Client: What surface does this antibody Fv cover on its target, a type II toxin-antitoxin system RelE/ParE family toxin from the DPANN group?

The target sequence: MKKPVAVIYVGEAKEAHLRLQKIAEEEKSKGITNSDNQRILNSLKQKEEILKSDPQYGDHIPRKYLNRKIIKKYGTDSIWRLEITGFWRALYTLTGDVVEIQALILDIMNHDDYSKLFGYRKK

The starting design: VH: EVQLVQSGGGLVKPGGSLRLSCAASGITLSDEEMSWVRQAPGKGLEWVSVIKKSGSTYYADSVKGRFTISRDNSKNTLYLQMNSLRAEDTAVYYCARLVLDPQLTRILDYWGQGTLVTVSS VL: DIQMTQSPSSLSASVGDRVTITCRASQSIVNKLNWYQQKPGKAPKLLIYAADNLESGVPSRFSGSGSETEFTLTISSLHPDDFATYYCQQDALPYSFTFGQGTKVEIK

Backbone model:
């Protein structure tokens, strides 16, 4: 029997998630039904369910690719990458105890912000 | 030096079963993500399956429900159990290691030598 | 799914020639494009990752370029060892990898 997994948005991810929800709500009130923001939110919902079944679904980022700024920003050197539609990414970490696993969503970012964070440059 | 040595191929009738093996040396499979990729005769490459470090597995739609990727950590060996085989499953099957490169792109950096599976009456 | 289309499907060239192979994605993959070389009867070998990064041990005559939907593999001066089939592969979607159909480089 697998431990239950809780998916929890924290810090910047919580704020980004709330902003996406608010933007999508405004779009729906204007009759917009197929926006990028709505697709991102639907993808996040699908990925939450996947993480509940497999908390190690994402890519565990090797510690050697995490610079000091990243580790300080998120307060951990155990960071996972979760790919979202539209080249958006979430960063998460796994924590918990003998009875529960917590997938803490640390950040949600578009491709440009992700590339900037990791020092990867689009050419 | 990393080596992936494959075995277990052959001729099998439609509806039959076959298990492919991929014995690793120079890496510890329990620490790795491993994949199967196949190539039909004269055709290009097609991804088949992956097993993550956690033991979680993912499959291409064309094989889902019929193929099972697994590993035996005590033998450092990766397996692909293929059931309900069809003519279109005829291919050379490769095992390969899936890793992140320095640009955080997923790559297949080490490959086995390939094993031919022929599904024919 | 993201479809990868290579051109040409085959080409003939002489030792010393400059060879260019193109890979087009059906939608933007940014730079999530790898190149593999495969010789007959052998497993593929990684040449280039993330569009333009040369894998360790790969000769500097190989180079990659491009982004978004159009990518190019270039061999600046063809060697006898380079007669092979070349594949691009997208890594934009997890567990949904797709390869181009391949480009066979043959001796003229």
């Amino acid at each position: 029997m697998k431990k239950p997994v809780a998916v929890i948005y924290v810090g910047e991810a919580k704020e980004a998630h709330l902003r996406l929800q608010k933007i999508a709500e405004e779009e729906k009130s204007k009759g917009i039904t197929n926006s990028d923001n709505q697709r991102i939110l639907n993808s996040l919902k699908q990925k939450e369910e996947i993480l509940k079944s497999d908390p190690q679904y994402g890519d565990h980022i090797p510690r050697k690719y995490l610079n000091r700024k990243i580790i300080k920003k998120y307060g951990t050197d155990s960071i996972w990458r979760l790919e979202i539609t539209g080249f958006w990414r979430a960063l998460y970490t796994l924590t918990g105890d003998v009875v529960e696993i917590q997938a803490l969503i640390l950040d949600i970012m578009n491709h440009d912000d992700y590339s900037k964070l990791f020092g990867y440059r689009k050419k | 030096e990393v080596q992936l040595v494959q075995s277990g191929g052959g001729l099998v009738k439609p509806g039959g079963s076959l298990r492919l093996s991929c014995a690793a040396s120079g890496i510890t499979l329990s620490d790795e993500e491993m994949s199967w990729v196949r190539q039909a005769p004269g055709k290009g490459l097609e991804w088949v399956s992956v097993i993550k470090k956690s033991g979680s597995t993912y499959y291409a739609d064309s094989v889902k429900g019929r193929f099972t990727i697994s590993r035996d950590n005590s033998k450092n060996t990766l397996y692909l159990q293929m059931n309900s085989l069809r003519a279109e499953d005829t291919a050379v099957y490769y095992c390969a290691r899936l890793v992140l490169d320095p640009q955080l792109t997923r790559i297949l950096d080490y490959w086995g030598q390939g094993t031919l599976v022929t599904v024919s009456s | 799914d993201i479809q990868m289309t290579q051109s040409p499907s085959s080409l003939s060239a002489s030792v010393g020639d400059r060879v260019t192979i193109t890979c087009r994605a059906s939608q933007s993959i940014v730079n999530k494009l790898n190149w593999y070389q495969q010789k007959p009867g052998k497993a593929p070998k990684l040449l280039i990752y993330a569009a333009d990064n040369l894998e360790s041990g790969v000769p500097s005559r190989f180079s990659g370029s491009g982004s978004e939907t159009e990518f190019t593999l270039t061999i600046s001066s063809l060697h006898p060892d380079d007669f092979a089939t070349y594949y691009c592969q997208q890594d934009a979607l997890p567990y949904s990898f797709t390869f181009g159909q391949g480009t066979k480089v043959e001796i003229k």

Consultant: It covers the loop from Asp54 to Pro62, the strand residues Arg81, Glu83 and Arg89, and nearby hydrophobic and aromatic groups including Tyr65, Phe87 and Phe118. Target residues carry no prefix, H: and L: mark the antibody's heavy and light chains, and numbering runs sequentially along each. All structures and binding effects here are model predictions, so experiments might disagree.

Client: The first candidate changes L:asparagine 31 to valine, L:alanine 92 to methionine and L:tyrosine 95 to methionine. L:Asn31 grazes Tyr120, L:Ala92 rests on Phe87, and L:Tyr95 lies against Tyr57, hydrogen-bonding to its backbone.

Consultant: It comes out behind in the prediction, with no reliable binding geometry. Methionine lacks tyrosine's ring and hydroxyl, which may matter, but any of the three mutations could be responsible.

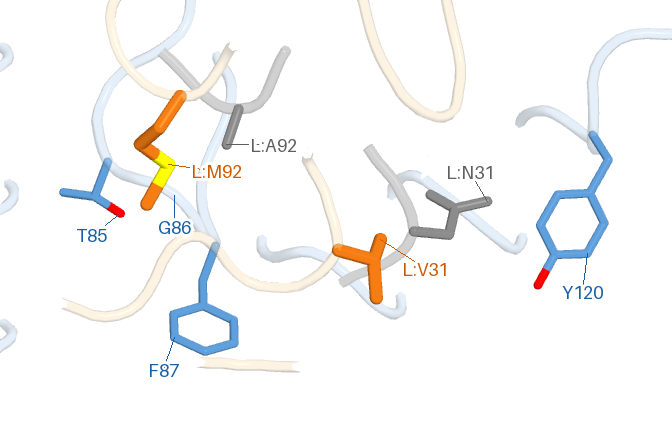
L:alanine 92 to methionine and L:asparagine 31 to valine near Phe87 and Tyr120, with old side chains gray, new ones orange and target residues blue. Here and below, any dashes link polar atoms that lie close in one sampled model; the text counts only contacts that most of the models share.

Client: What about H:leucine 104 to isoleucine with H:arginine 106 to leucine, in CDR-H3? H:Leu104 nestles among Ile61, Tyr65 and Phe118, its backbone bonded to Arg81. H:Arg106, though close to Arg81, forms salt bridges with Asp59 and Glu83.

Consultant: The predicted effect is negative, and the placement is uncertain. Leucine cannot pair with those acids, and isoleucine's earlier branch may fit the hydrophobic patch poorly.

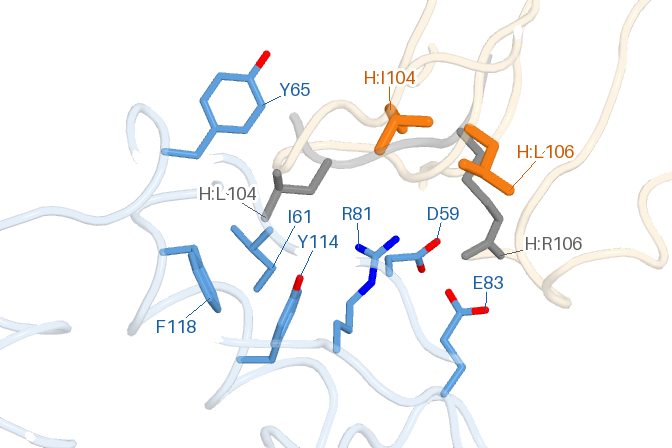
H:leucine 104 to isoleucine and H:arginine 106 to leucine, overlaid on the earlier pose near Asp59, Tyr65 and Glu83.

Client: And H:serine 54 to aspartate with L:valine 30 to isoleucine? H:Ser54 touches Gln56, while L:Val30 contacts Phe87 and His111.

Consultant: This pair is predicted to destabilize the complex. No dependable structure shows why, though both replacements need more room.

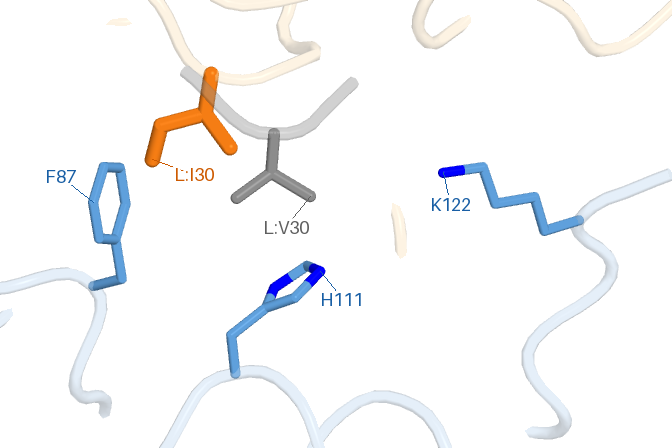
L:valine 30 to isoleucine beside Phe87 and His111.

Client: Next is H:lysine 53 to serine with L:lysine 32 to aspartate. H:Lys53 has no consistent contact, and L:Lys32 sits near Arg81 and Arg89.

Consultant: It comes out ahead in the prediction and becomes the incumbent, carrying both mutations forward. H:Ser53 brushes Gln56, and L:Asp32 forms a salt bridge with Arg89. Turning repulsion into attraction is the likely reason, although neither mutation appears alone.

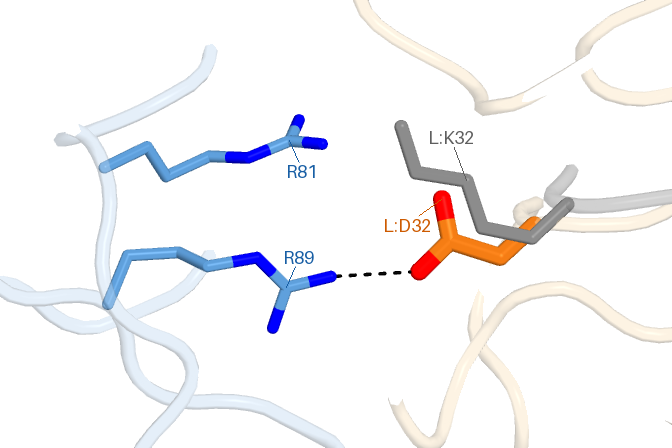
L:lysine 32 to aspartate beside Arg81 and Arg89.

Client: Now take H:arginine 106 to leucine, L:asparagine 31 to arginine and L:tyrosine 95 to tryptophan. The originals engage Asp59 and Glu83, Arg121, and Tyr57, respectively.

Consultant: The predicted effect is strongly negative, with no trustworthy arrangement. Besides removing the salt bridges, this may crowd Tyr57 and bring a positive charge toward Arg121.

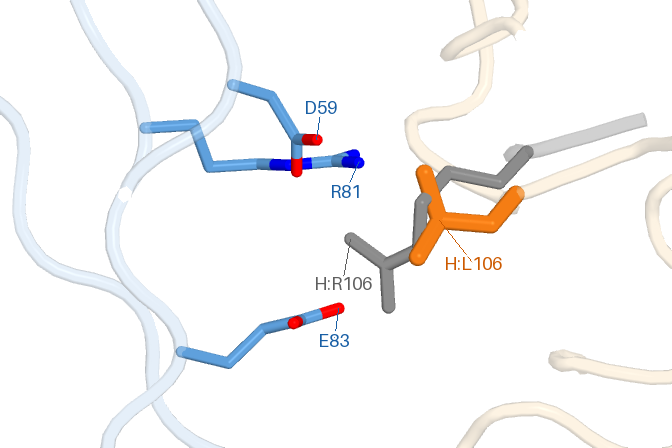
H:arginine 106 to leucine, overlaid on the earlier pose near Asp59, Arg81 and Glu83.

Client: How about H:serine 54 to lysine and H:leucine 100 to isoleucine? They currently lean on Gln56 and Asp59, respectively.

Consultant: That candidate falls far behind in the prediction, and its contacts cannot be read reliably. Lysine may be too long beside Gln56, or isoleucine's branching may disturb CDR-H3.

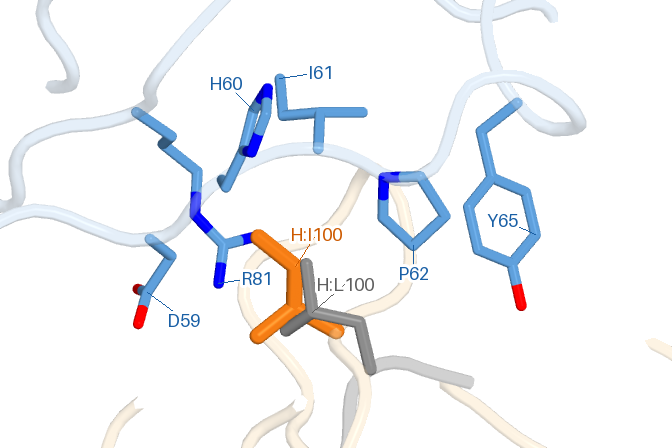
H:leucine 100 to isoleucine near Asp59, Ile61 and Pro62.

Client: Consider H:glutamate 33 to leucine, H:aspartate 101 to proline and H:arginine 106 to lysine. H:Glu33 has no lasting contact, H:Asp101 skims Tyr65, and H:Arg106 bridges Asp59 and Glu83.

Consultant: These are predicted to destabilize the complex greatly, leaving its geometry unresolved. Lysine keeps the charge but may not span the acids as arginine's broad tip does. Proline could also distort the loop.

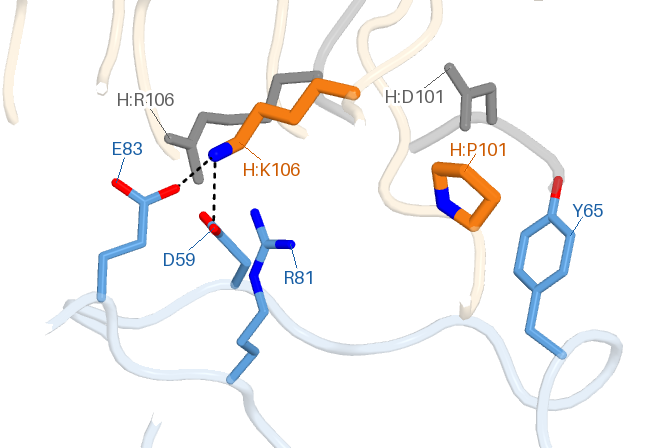
H:arginine 106 to lysine and H:aspartate 101 to proline near Asp59, Tyr65 and Glu83.

Client: What of H:lysine 52 to valine with L:tyrosine 95 to proline? Both residues contact Tyr57; H:Lys52 hydrogen-bonds to the backbone at Gln56 and Gly58, and L:Tyr95 at Tyr57.

Consultant: It comes out far behind in the prediction, without a settled position. Neither new side chain can donate a hydrogen bond, which probably weakens the hold on that loop.

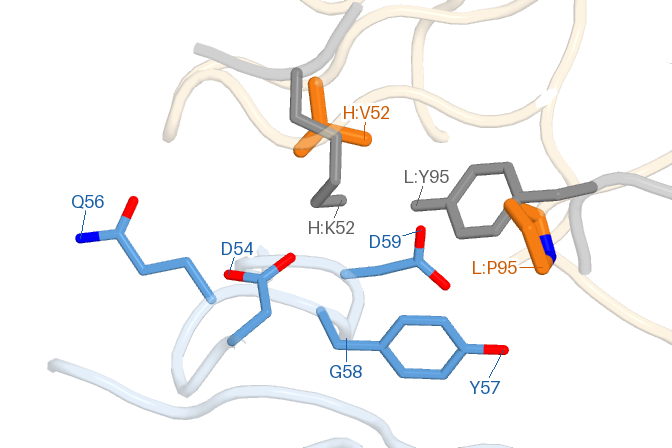
H:lysine 52 to valine and L:tyrosine 95 to proline, overlaid on the earlier pose near Gln56, Tyr57 and Gly58.

Client: Another pairs H:tyrosine 58 to isoleucine with L:aspartate 52 to threonine. H:Tyr58 hydrogen-bonds to Asp54 and lies against Tyr57; L:Asp52 has no regular partner.

Consultant: The predicted effect is heavily negative, and the docking is unclear. I suspect the loss of tyrosine's hydroxyl and ring, since that is the residue touching the target.

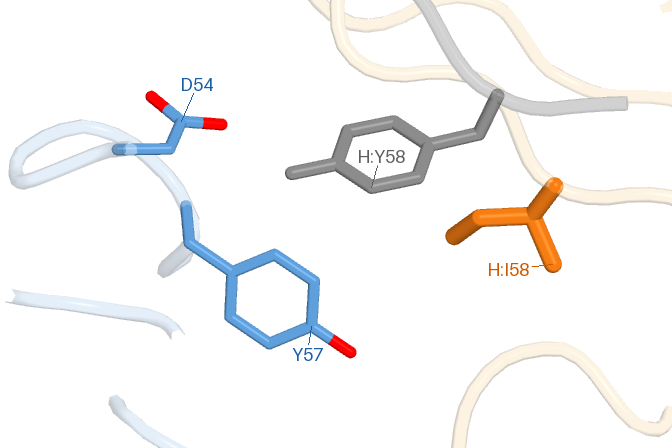
H:tyrosine 58 to isoleucine beside Asp54 and Tyr57.

Client: Then comes H:serine 54 to glycine, H:aspartate 101 to serine and H:glutamine 103 to histidine. In order, these touch Gln56, graze Tyr65 and rest on Tyr120.

Consultant: The set is predicted to stabilize the complex, and all three enter the incumbent. H:Gly54 makes a backbone hydrogen bond to Gln56, while H:Ser101 and H:His103 keep their predecessors' contacts. The backbones of H:Leu100 and H:Pro102 gain bonds to Tyr65 and Tyr120, respectively. Glycine may permit a closer approach, consistent with the setbacks for larger residues there, but the credit cannot be divided.

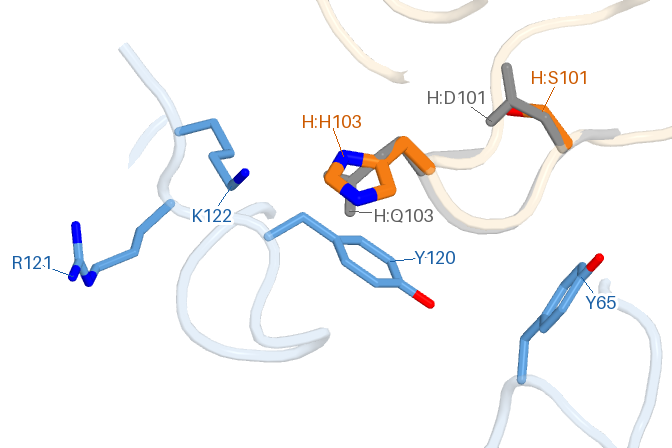
H:glutamine 103 to histidine and H:aspartate 101 to serine near Tyr65 and Tyr120.

Client: What about H:tyrosine 58 to phenylalanine with H:leucine 100 to methionine? H:Tyr58 engages Asp54 and Tyr57. H:Leu100 contacts Asp59 and Pro62, with its backbone bonded to Tyr65.

Consultant: This lands far behind in the prediction. H:Phe58 keeps Tyr57 but loses the Asp54 bond. H:Met100 additionally reaches Ile61 and Arg81, yet the CDR-H3 backbone bonds to Tyr65 and Tyr120 disappear. Neighbors rearrange too: H:Lys52 and L:Tyr95 gain bonds to Asp59, while L:Val30 leaves Phe87. Both replacements tried for H:Tyr58 lack its hydroxyl, suggesting that group matters, though methionine may share the blame.

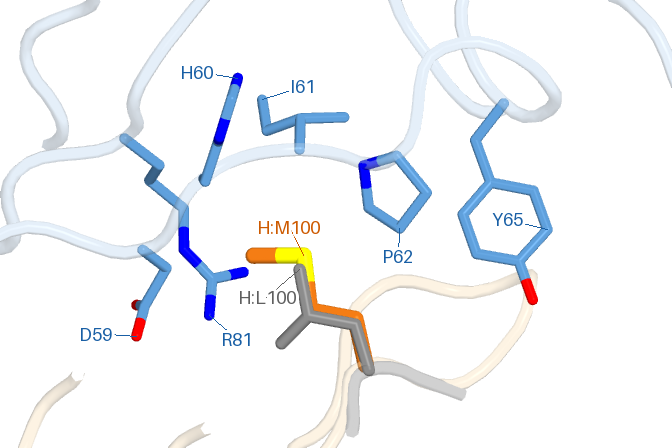
H:leucine 100 to methionine near Asp59, Ile61, Pro62 and Arg81.

Client: Take H:lysine 52 to leucine, H:arginine 106 to tyrosine and L:proline 94 to tyrosine. H:Lys52 bonds to the Gly58 backbone, H:Arg106 pairs with Asp59 and Glu83, and L:Pro94 touches Glu83.

Consultant: They are predicted to destabilize the complex severely, and no clear binding mode emerges. Removing positive charges and adding bulky rings probably suits this acidic patch poorly.

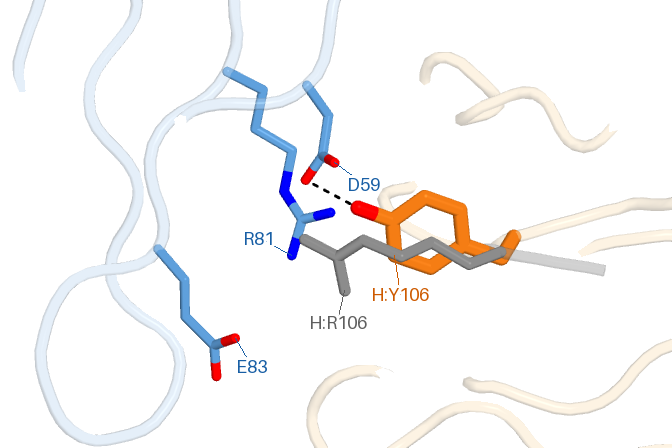
H:arginine 106 to tyrosine beside Asp59, Arg81 and Glu83.

Client: And H:lysine 52 to asparagine with H:leucine 104 to isoleucine? The lysine holds the Gly58 backbone; the leucine sits among Ile61, Tyr65, Phe118 and Tyr120.

Consultant: The predicted effect is sharply negative, with the placement in doubt. Asparagine can donate hydrogen bonds but may fall short, and isoleucine may again have the wrong shape.

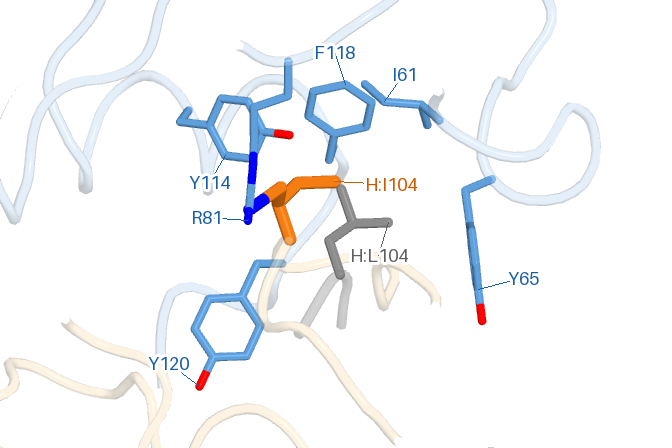
H:leucine 104 to isoleucine among Ile61, Tyr65, Phe118 and Tyr120.

Client: Next, H:proline 102 to isoleucine and L:serine 28 to isoleucine. H:Pro102 rests on Tyr65 with a backbone bond to Tyr120, and L:Ser28 just reaches Phe87.

Consultant: It comes out behind in the prediction. L:Ile28 settles against Phe87, and H:Ile102 still touches Tyr65, but its backbone bond switches there from Tyr120. H:Leu104 also loses Tyr120. Proline's rigidity may help position this loop.

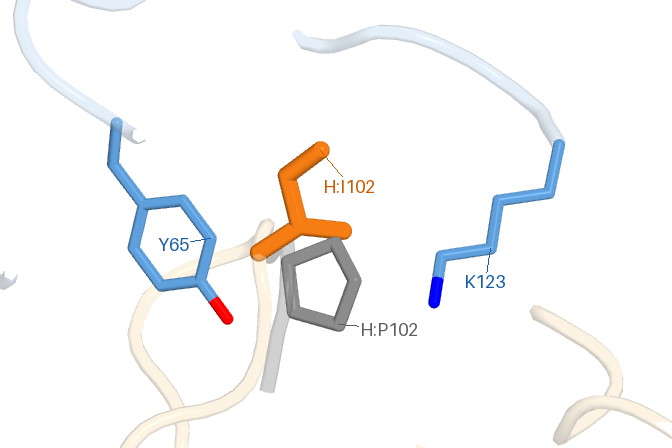
H:proline 102 to isoleucine near Tyr65 and Lys123.

Client: What happens with H:leucine 104 to alanine and L:isoleucine 29 to valine? H:Leu104 fills the patch around Tyr65 and Phe118, while L:Ile29 only brushes Phe87.

Consultant: The pair is predicted to destabilize the complex substantially, and the contacts are uncertain. Alanine probably leaves a gap among the aromatic rings.

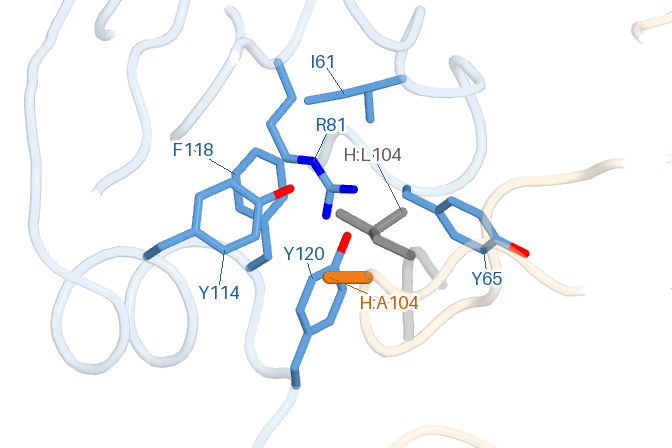
H:leucine 104 to alanine among Ile61, Tyr65 and Phe118.

Client: Suppose we take H:leucine 98 to lysine with L:isoleucine 29 to arginine. H:Leu98 has no persistent contact, and L:Ile29 grazes Phe87.

Consultant: The predicted effect is positive, and both mutations join the incumbent. H:Lys98 forms a salt bridge with Asp59, and L:Arg29 with Glu83, despite lying near Arg89. H:Glu33 no longer sits close to the like-charged Asp59. The backbone bonds from H:Leu100 and H:Pro102 go, but better charge matching seems to outweigh that.

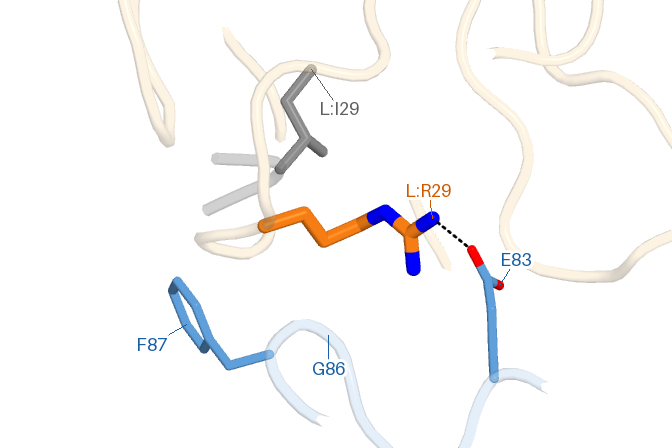
L:isoleucine 29 to arginine near Glu83 and Phe87.

Client: And L:serine 28 to arginine with L:valine 30 to tyrosine? Both now contact Phe87, and L:Val30 also meets His111.

Consultant: It comes out about level in the prediction, so the incumbent stays. The larger residues keep the same partners, suggesting there is room here. H:Lys52 gains contact with Gln56, and L:Asp32 regains the Arg89 salt bridge missing from the incumbent, with no clear net benefit.

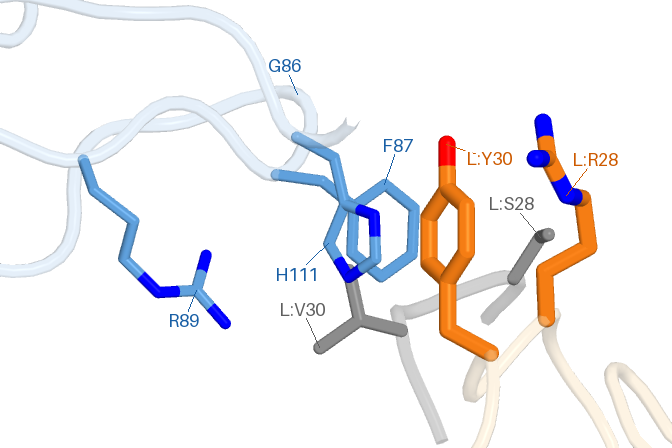
L:valine 30 to tyrosine and L:serine 28 to arginine near Phe87 and His111.

Client: Which design is best overall?

Consultant: The incumbent, carrying H:Ser53, H:Gly54, H:Lys98, H:Ser101, H:His103, L:Arg29 and L:Asp32. It comes out far ahead of the start in the prediction, with a confidently modelled interface.

Its sequence: VH: EVQLVQSGGGLVKPGGSLRLSCAASGITLSDEEMSWVRQAPGKGLEWVSVIKSGGSTYYADSVKGRFTISRDNSKNTLYLQMNSLRAEDTAVYYCARKVLSPHLTRILDYWGQGTLVTVSS VL: DIQMTQSPSSLSASVGDRVTITCRASQSRVNDLNWYQQKPGKAPKLLIYAADNLESGVPSRFSGSGSETEFTLTISSLHPDDFATYYCQQDALPYSFTFGQGTKVEIK

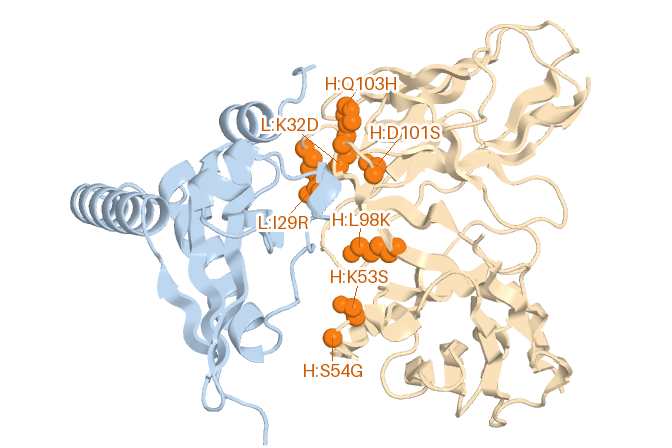
The whole final complex, with the target pale blue, the binder pale orange and side chains differing from the start as orange spheres.

Client: What does this target want from a binder?

Consultant: The predictions favor long, positive side chains facing Asp59 and Glu83: H:Arg106, H:Lys98 and L:Arg29. Along the loop from Asp54 to Gly58, they favor hydrogen-bond donors with reach at H:Lys52 and H:Tyr58, an aromatic at L:Tyr95, and a small residue like H:Gly54. Against Tyr65 and Phe118, they favor the hydrophobic shapes of H:Leu104 and H:Pro102, with H:Leu100 kept nearby.

They lean against lysine at L:32, near Arg81 and Arg89, although aspartate there ends up close to Glu83. They also disfavor stripping charges or hydroxyls from the anchors, or reshaping the CDR-H3 leucines, while extra bulk near Phe87 shows no gain. Because every candidate combines mutations, each single-position preference remains an inference.